# Substitutions in an antibody Fv modelled against ribosomal protein uL29

The target was large ribosomal subunit protein uL29 from Gammaproteobacteria.

Target sequence: MLAKEIREKSVKELITLLDETSIEYFKLKMQLTTGQLPTHRQVRESRKNIALIKTIINEKRLADGTE

Starting Fv, with heavy chain (HC) and light chain (LC) each numbered sequentially: VH: QVQLVQSGSELKKPGASVRISCKASGYTYDDDLMNWVRQAPGQGLEWMGWILIFVEVSTYAQAFTGRFVFSLDTSVNTAYLQINSLEAGDTAVYYCARYSFSPHGRWEYWGQGTLVTVSS VL: QSALTQPPSASGSPGQSVTISCTGTSSDIGGFNYVSWYQQHPGSAPKLIIYEVSKRPSGVPDRFSGSKSGNTASLTVSGLQAEDEADYYCSSVDTKMRFVFGGGTKLTVL

Backbone model:
Amino acid sequence: MLAKEIREKSVKELITLLDETSIEYFKLKMQLTTGQLPTHRQVRESRKNIALIKTIINEKRLADGTE
Amino acid sequence: QVQLVQSGSELKKPGASVRISCKASGYTYDDDLMNWVRQAPGQGLEWMGWILIFVEVSTYAQAFTGRFVFSLDTSVNTAYLQINSLEAGDTAVYYCARYSFSPHGRWEYWGQGTLVTVSS
Amino acid sequence: QSALTQPPSASGSPGQSVTISCTGTSSDIGGFNYVSWYQQHPGSAPKLIIYEVSKRPSGVPDRFSGSKSGNTASLTVSGLQAEDEADYYCSSVDTKMRFVFGGGTKLTVL
């Protein structure tokens, strides 16, 4: 998911997306350990998306506080 | 070998707060999750939620939204459970349980438990 | 009210086998191969004895075995010994990757 797409969402939408993406990350980790077919790349990309969403939430909160 | 050591038992009055610590040793992976589990006296195990360690993102069971807060201090490999506005019904043993995943298995480690007693 | 149903008690004599059931739904036990079983002695933390339905962690005797069929998981303890007297809990994940526990079964060795 691109940073531009994430930045277009409200803080409320991003909190929901963060929860959903975190649940998906755990599901991918579980599938990887049970021999199901997510790749290590899929797990890494999911982890990266979680970190990016959290960063952008913080950016938006700071921007709202400075206006 | 991973070991989870929890803080000692607590005696609190209703309305107070408590913070339980859960320190991990012998391990450094950041892709694990930490579960918190409650067991009231004479009762079964109750899942409270989990926290993803690498980003400090929490998921709570519905009964534990509000007064219960998970947090981390990764610089000292410690997870925390804070319980605010304590009630008599919060009297229980609280466990941390760390789940680690590998290609060939699941590593699971439990803390020894922390008794919180809420009494007037 | 746990999401998973276990009998509240079970019993057997030394050397016998006992099976403990754990019934859920298609959204947890039926939908995932992620059933775990825990043993808990009085005053102690739970100990994982079965994971991923039927796998044993290192150090768990092979007289503990797990299985599932449809929405019901089973733990079988064969060759019962006095130290097997404990509370036993099943767990699974649901479609939201939340953990759910059974209500527990007190196993008595007669």

All structures and binding outcomes here were computed, and none was measured experimentally.

## 1. HC G105L and LC G31A

Adding HC G105L and LC G31A to the starting design left its predicted grip on the target about the same. HC G105 had only grazed target T33, and the leucine found no stable contact. LC position 31 made none as either glycine or alanine, while LC Y34 lost target T34. Neither substitution was kept.

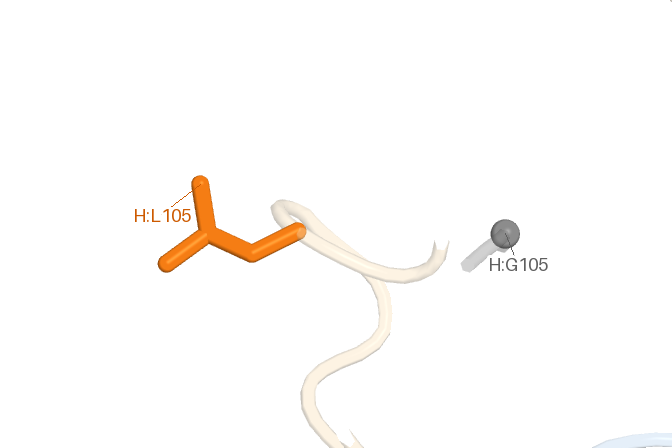
HC G105L, with the old binder overlaid on the new pose and no target residue near enough to draw; close-ups show old side chains gray, new ones orange and target residues blue. Here and below, any dashes link polar atoms that lie close in one sampled model; a bond that most other predictions lack is treated as absent in the text.

## 2. HC D31L, HC F54L and LC E52M

HC D31L, HC F54L and LC E52M were predicted to weaken binding greatly. In the starting design, HC D31 formed a salt bridge with target K29, HC F54 lay against target Y25, R47 and I50, and LC E52 touched target T34. Leucine cannot pair with lysine's charge and offers less flat surface than phenylalanine, so either HC change could have hurt. The mutant had no reliable pose in which to check this.

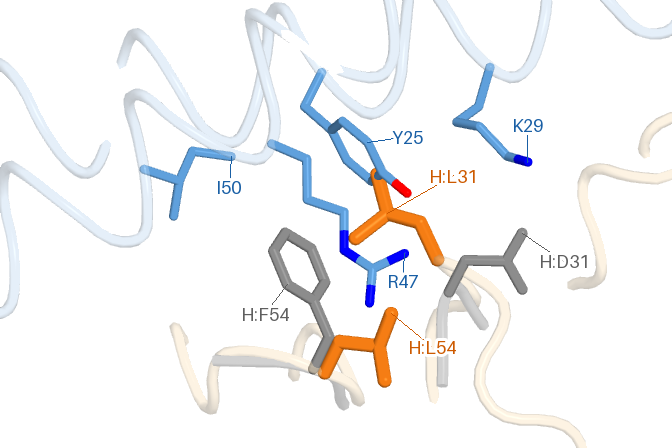
HC D31L and F54L overlaid on the earlier pose, with target Y25, K29, R47 and I50.

## 3. HC F54Y, LC Y34E and LC F99M

The combination of HC F54Y, LC Y34E and LC F99M seemed to hurt modelled binding. The model could not place it with confidence. Originally, LC Y34 covered target M30 and T34, and LC F99 met target F26. Removing both rings and putting a charge near a methionine plausibly spoiled this largely nonpolar patch. The hydroxyl added at HC 54 could not be judged separately.

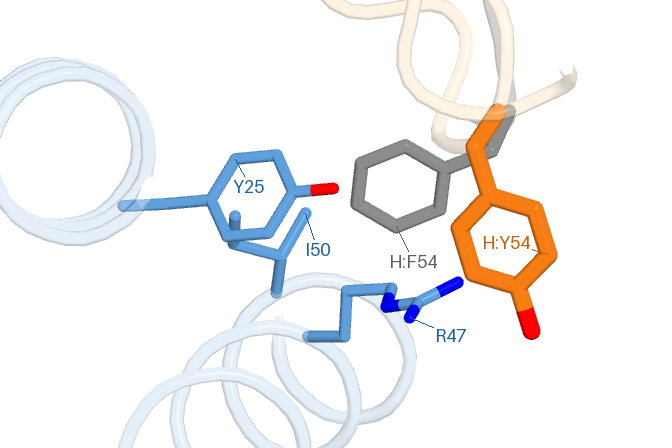
HC F54Y with target Y25, R47 and I50.

## 4. HC D31H, LC F32L and LC M97E

The mutant carrying HC D31H, LC F32L and LC M97E was predicted to engage the target less strongly than the starting design. Its pose was uncertain. LC M97 had nestled among target I23, F26, K27 and M30, where glutamate would probably be costly to bury despite the nearby lysine. The other substitutions removed the acid facing target K29 and the LC 32 ring on target M30.

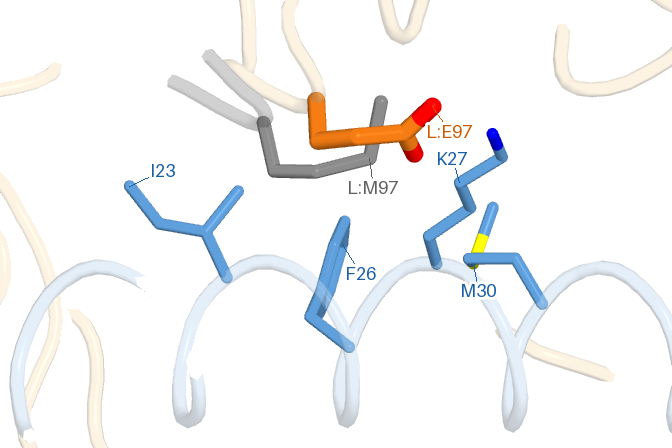
LC M97E with target I23, F26, K27 and M30.

## 5. HC D30N, HC L33F and HC F101A

Predicted affinity improved after HC D30N, L33F and F101A. HC F33 reached both target Y25 and F26, whereas leucine had reached only F26. The rest looked like losses: HC N30 gave up the salt bridge to target R47, and HC A101 merely brushed target K29 and T33, where phenylalanine had packed against them and F26. LC F32 and M97 also lost target M30.

Better aromatic packing at HC 33 may have outweighed all this, but no mutant isolated it. All three substitutions were carried forward.

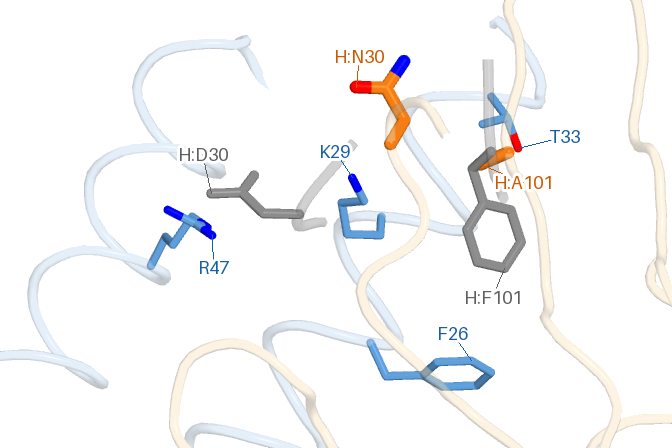
HC F101A and D30N with target F26, K29, T33 and R47.

## 6. HC D32L, HC F54W and HC V57Y

Introducing HC D32L, F54W and V57Y into the best design so far loosened its modelled hold. HC L32 gained contact with target K29 and T33. HC Y57 kept target L18, added D19 and S22, and hydrogen bonded to D19. However, HC W54 only skimmed target Y25, K29 and R47, while HC F33 lost target Y25 and HC W50 lost target S22. The new contacts apparently did not make up for the disturbed aromatic packing.

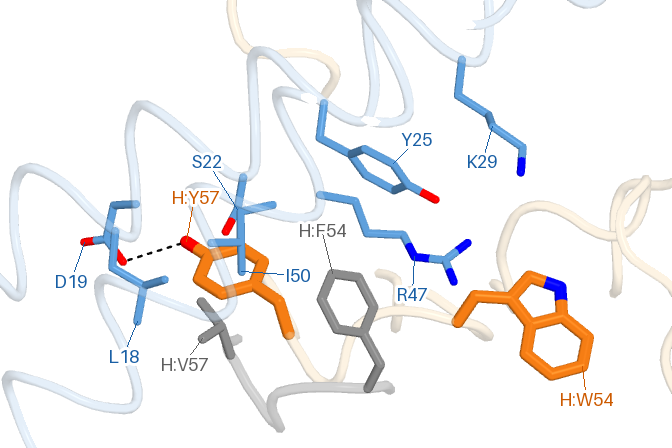
HC V57Y and F54W with target L18, D19, S22, Y25, K29, R47 and I50.

## 7. HC S58P, HC G105L and LC F32Y

The calculations predicted stronger binding with HC S58P, HC G105L and LC F32Y. HC L105 packed against target F26, K29 and M30, where glycine had made no lasting contact. LC Y32 recovered target M30, and HC 58 stayed at the margin of target D19. Elsewhere, HC T59 hydrogen bonded to target D19 and touched I23, and HC D31 gained a backbone hydrogen bond with target K29. LC Y34 lost target T34.

The same leucine had found no partner in mutant 1. Perhaps HC F101A had since cleared room around target F26 and K29, although other residues differed too. This became the best design so far.

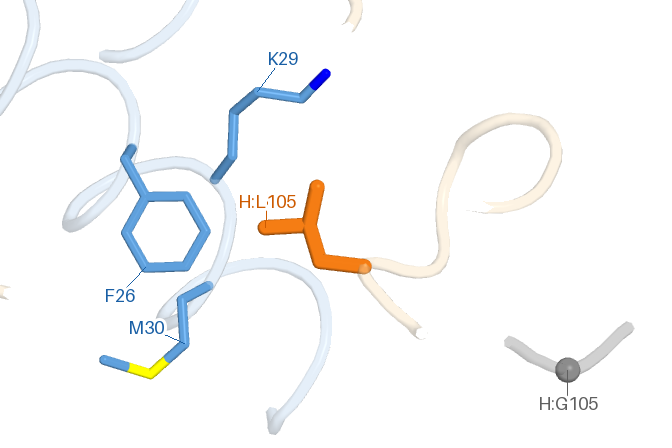
HC G105L with target F26, K29 and M30, the old binder overlaid on the new pose.

## 8. HC V55A and HC P103G

HC V55A with P103G seemed to make little difference to predicted binding. Alanine lost valine's packing on target I50 and K54 but retained the backbone hydrogen bond to K54, suggesting that the side chain mattered little. HC 103 just grazed target T33 either way. The pair was not kept.

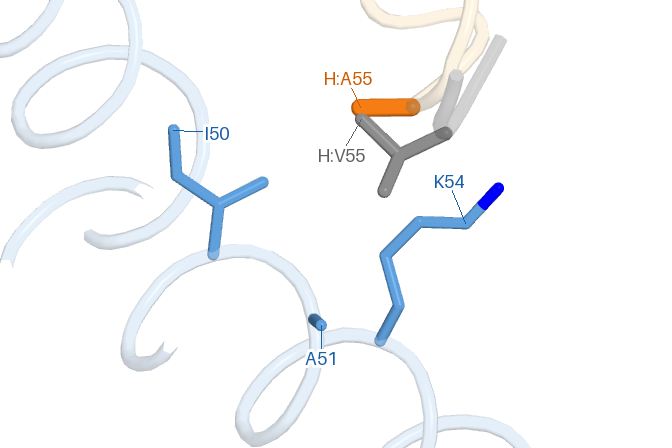
HC V55A with target I50, A51 and K54.

## 9. HC W50I and LC Y34L

The HC W50I, LC Y34L mutant bound far less strongly in the model than the best design so far. No dependable pose emerged. HC W50 had covered target I23 and F26, and LC Y34 had covered target F26 and M30. Shrinking both rings to aliphatic side chains probably left F26 poorly enclosed.

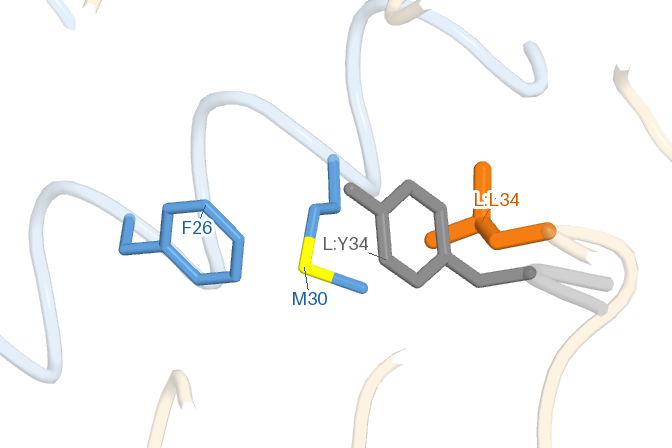
LC Y34L with target F26 and M30.

## 10. HC P103V and LC Y34L

Computed affinity fell after HC P103V and LC Y34L. HC V103 gained a backbone hydrogen bond to target T33, which proline had scarcely reached. LC L34 kept target M30 but traded F26 for T34. HC L105 also lost target K29, and LC E52 lost target T34. The decline was smaller than in mutant 9, hinting that HC W50I had added to the damage there.

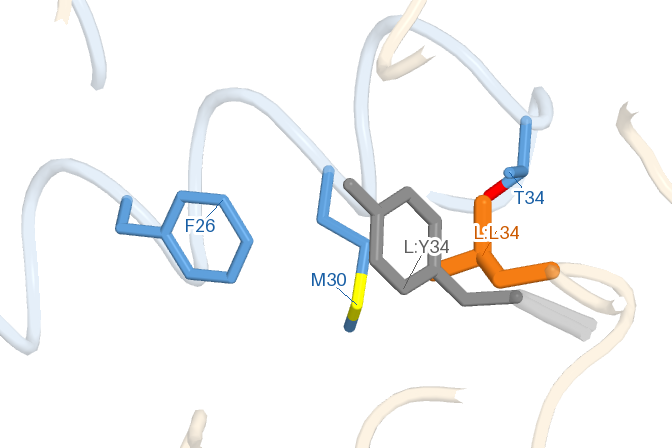
LC Y34L with target F26, M30 and T34.

## 11. HC L52M, LC G31A and LC Y32L

Putting HC L52M, LC G31A and LC Y32L into the best design so far sharply weakened its predicted grip. HC M52 kept target Y25 and I50 and added S22, but HC W50 lost target I23, HC F54 lost target I50, and HC V55 traded packing on target K54 for A51. LC L32 no longer reached target M30, and LC A31 lost glycine's faint contact with target Q36. Disturbed packing in both chains may explain the drop. LC G31A was a less likely culprit, having been tolerated in mutant 1.

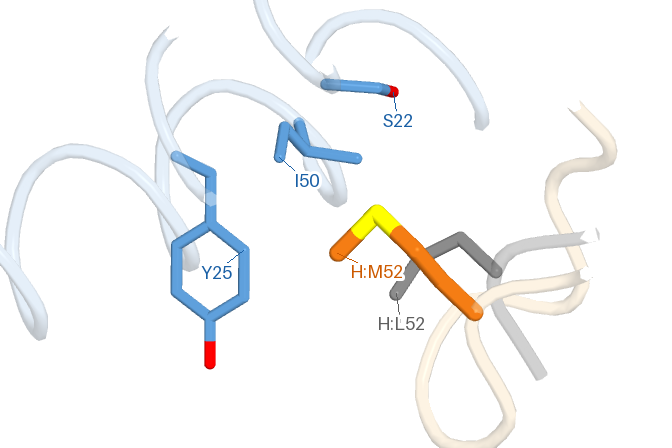
HC L52M with target S22, Y25 and I50.

## 12. LC N33Y, LC E52T and LC K96F

LC N33Y, E52T and K96F were predicted to weaken binding severely. LC E52 had rested on target T34, while LC N33 only brushed target T34 and Q36, and LC K96 brushed target I23. Such light contacts did not explain so large a loss, and the mutant's pose was too uncertain to help.

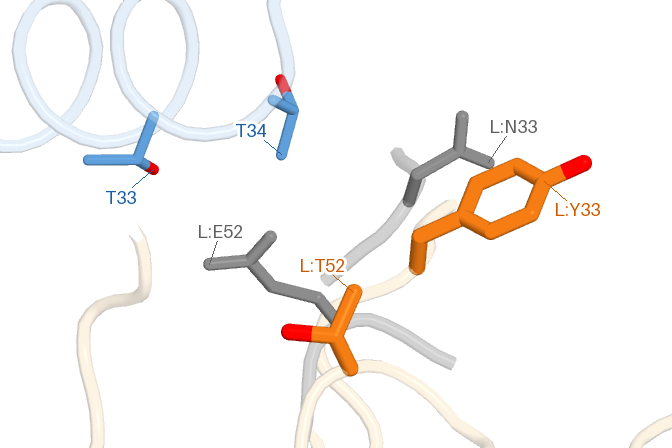
LC E52T and N33Y with target T33 and T34.

## 13. HC W50P, HC T59A and HC L105V

Together, HC W50P, T59A and L105V appeared very harmful to modelled binding. The pose shifted. HC P50 kept target F26 but lost I23, and HC A59 touched both but could not hydrogen bond to target D19. HC V105 only skimmed target M30 and T34, abandoning leucine's packing on F26, K29 and M30. Other HC residues picked up target F26, but apparently could not compensate for the smaller side chains or for any strain from proline.

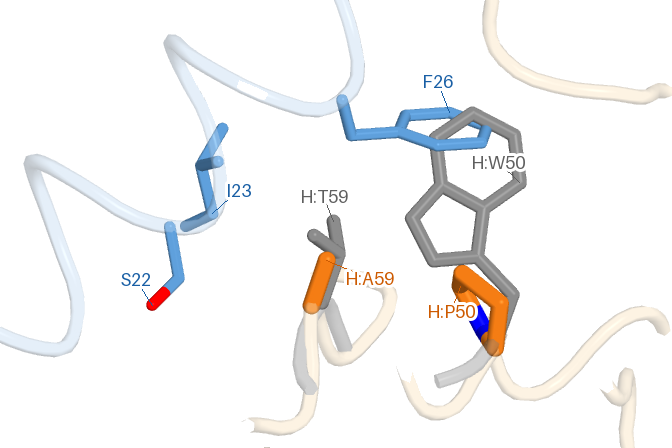
HC T59A and W50P with target S22, I23 and F26, the old binder overlaid on the new pose.

## 14. HC L105Q, LC Y34M and LC K96Y

With HC L105Q, LC Y34M and LC K96Y, the Fv was expected to engage the target less strongly than the best design so far. HC Q105 held none of leucine's contacts, consistent with a polar amide suiting that greasy site poorly. LC M34 retained target M30 but lost F26, as leucine had there. LC 96 remained on the fringe of target I23.

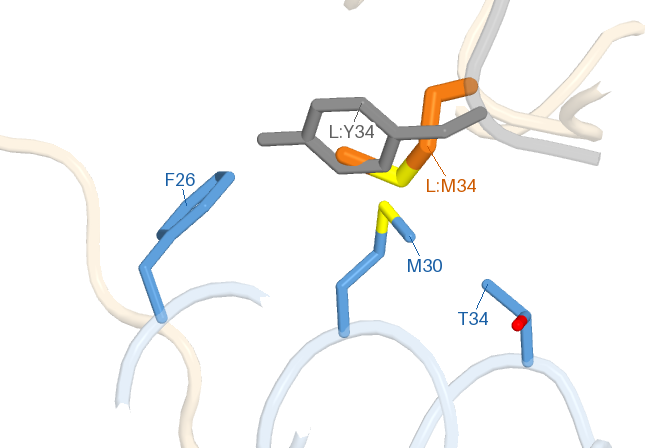
LC Y34M with target F26, M30 and T34.

## 15. HC N30D and HC T59I

Predicted affinity rose after HC N30D and T59I. Isoleucine gave up threonine's hydrogen bond to target D19 and packed against both D19 and I23. HC D30 restored the starting residue without recovering its salt bridge or any stable contact. HC W50 traded target F26 for S22, and HC L52 lost target I50.

Extra nonpolar surface at HC 59 was a plausible cause, though a longer-range effect of the restored charge could not be excluded. Both substitutions were kept.

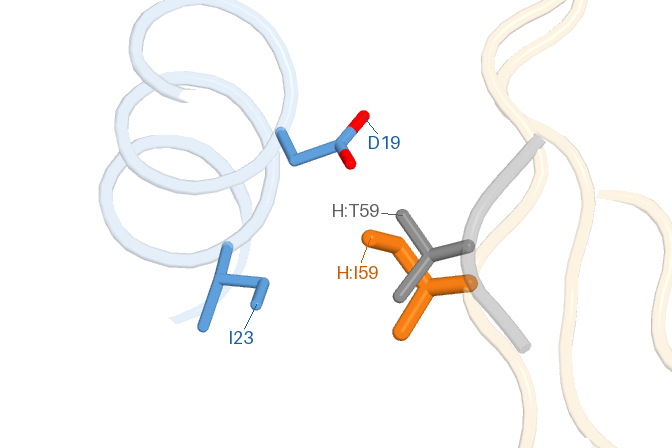
HC T59I with target D19 and I23.

## 16. HC F54W and LC E52K

Adding HC F54W and LC E52K to the best design so far loosened its predicted hold. HC W54 kept target R47 and I50 and added Y25 and A51, while LC 52 moved from target T34 to T33. Meanwhile, HC L105 lost target F26 and K29, and HC D31 lost its backbone hydrogen bond with K29. As in mutant 6, tryptophan came with lost contacts elsewhere, but the charge reversal could equally have been responsible.

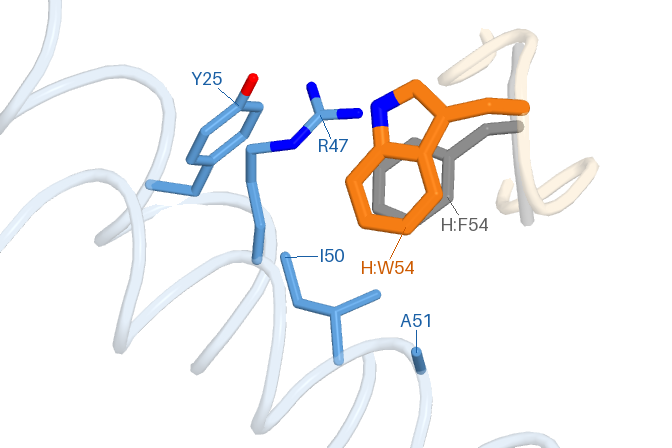
HC F54W with target Y25, R47, I50 and A51.

## What this target wants from a binder

The best design overall was mutant 15, predicted to bind far better than the start and modelled with a confident interface. It carried HC L33F, S58P, T59I, F101A and G105L, plus LC F32Y.

Final sequence: VH: QVQLVQSGSELKKPGASVRISCKASGYTYDDDFMNWVRQAPGQGLEWMGWILIFVEVPIYAQAFTGRFVFSLDTSVNTAYLQINSLEAGDTAVYYCARYSASPHLRWEYWGQGTLVTVSS VL: QSALTQPPSASGSPGQSVTISCTGTSSDIGGYNYVSWYQQHPGSAPKLIIYEVSKRPSGVPDRFSGSKSGNTASLTVSGLQAEDEADYYCSSVDTKMRFVFGGGTKLTVL

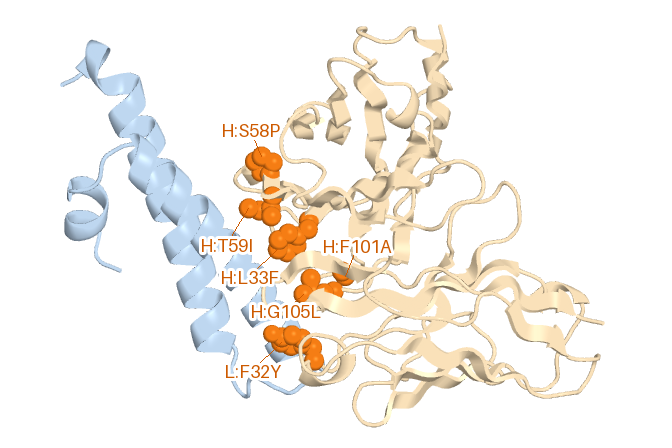
The final complex, with the target pale blue, the binder pale orange and side chains differing from the start as orange spheres.

The predictions favored enclosing the target's helical patch of I23, Y25, F26 and M30 in aromatic and aliphatic side chains. Rings at HC 33, HC 99, LC 34 and LC 99 met target F26, alongside HC L105 and LC V93 and M97. LC Y32 covered target M30, and HC W50 and I59 covered target I23. Alongside, HC L52 met target Y25, and HC F54 met target R47 and I50. The main polar anchor was the aspartate at HC 31, which formed a salt bridge with target K29 and hydrogen bonded to target Y25.

The predictions also favored leucine at HC 105 in a design with a small residue at HC 101. They disfavored mutants that replaced HC D31, W50 or F54, or LC Y34 or E52, and those with glutamine at HC 105 or glutamate at LC 97. Since substitutions always came in groups, these preferences remain inferences. Overall, the models favored preserving the packing around target F26, K29 and M30 over gaining contacts at the edges.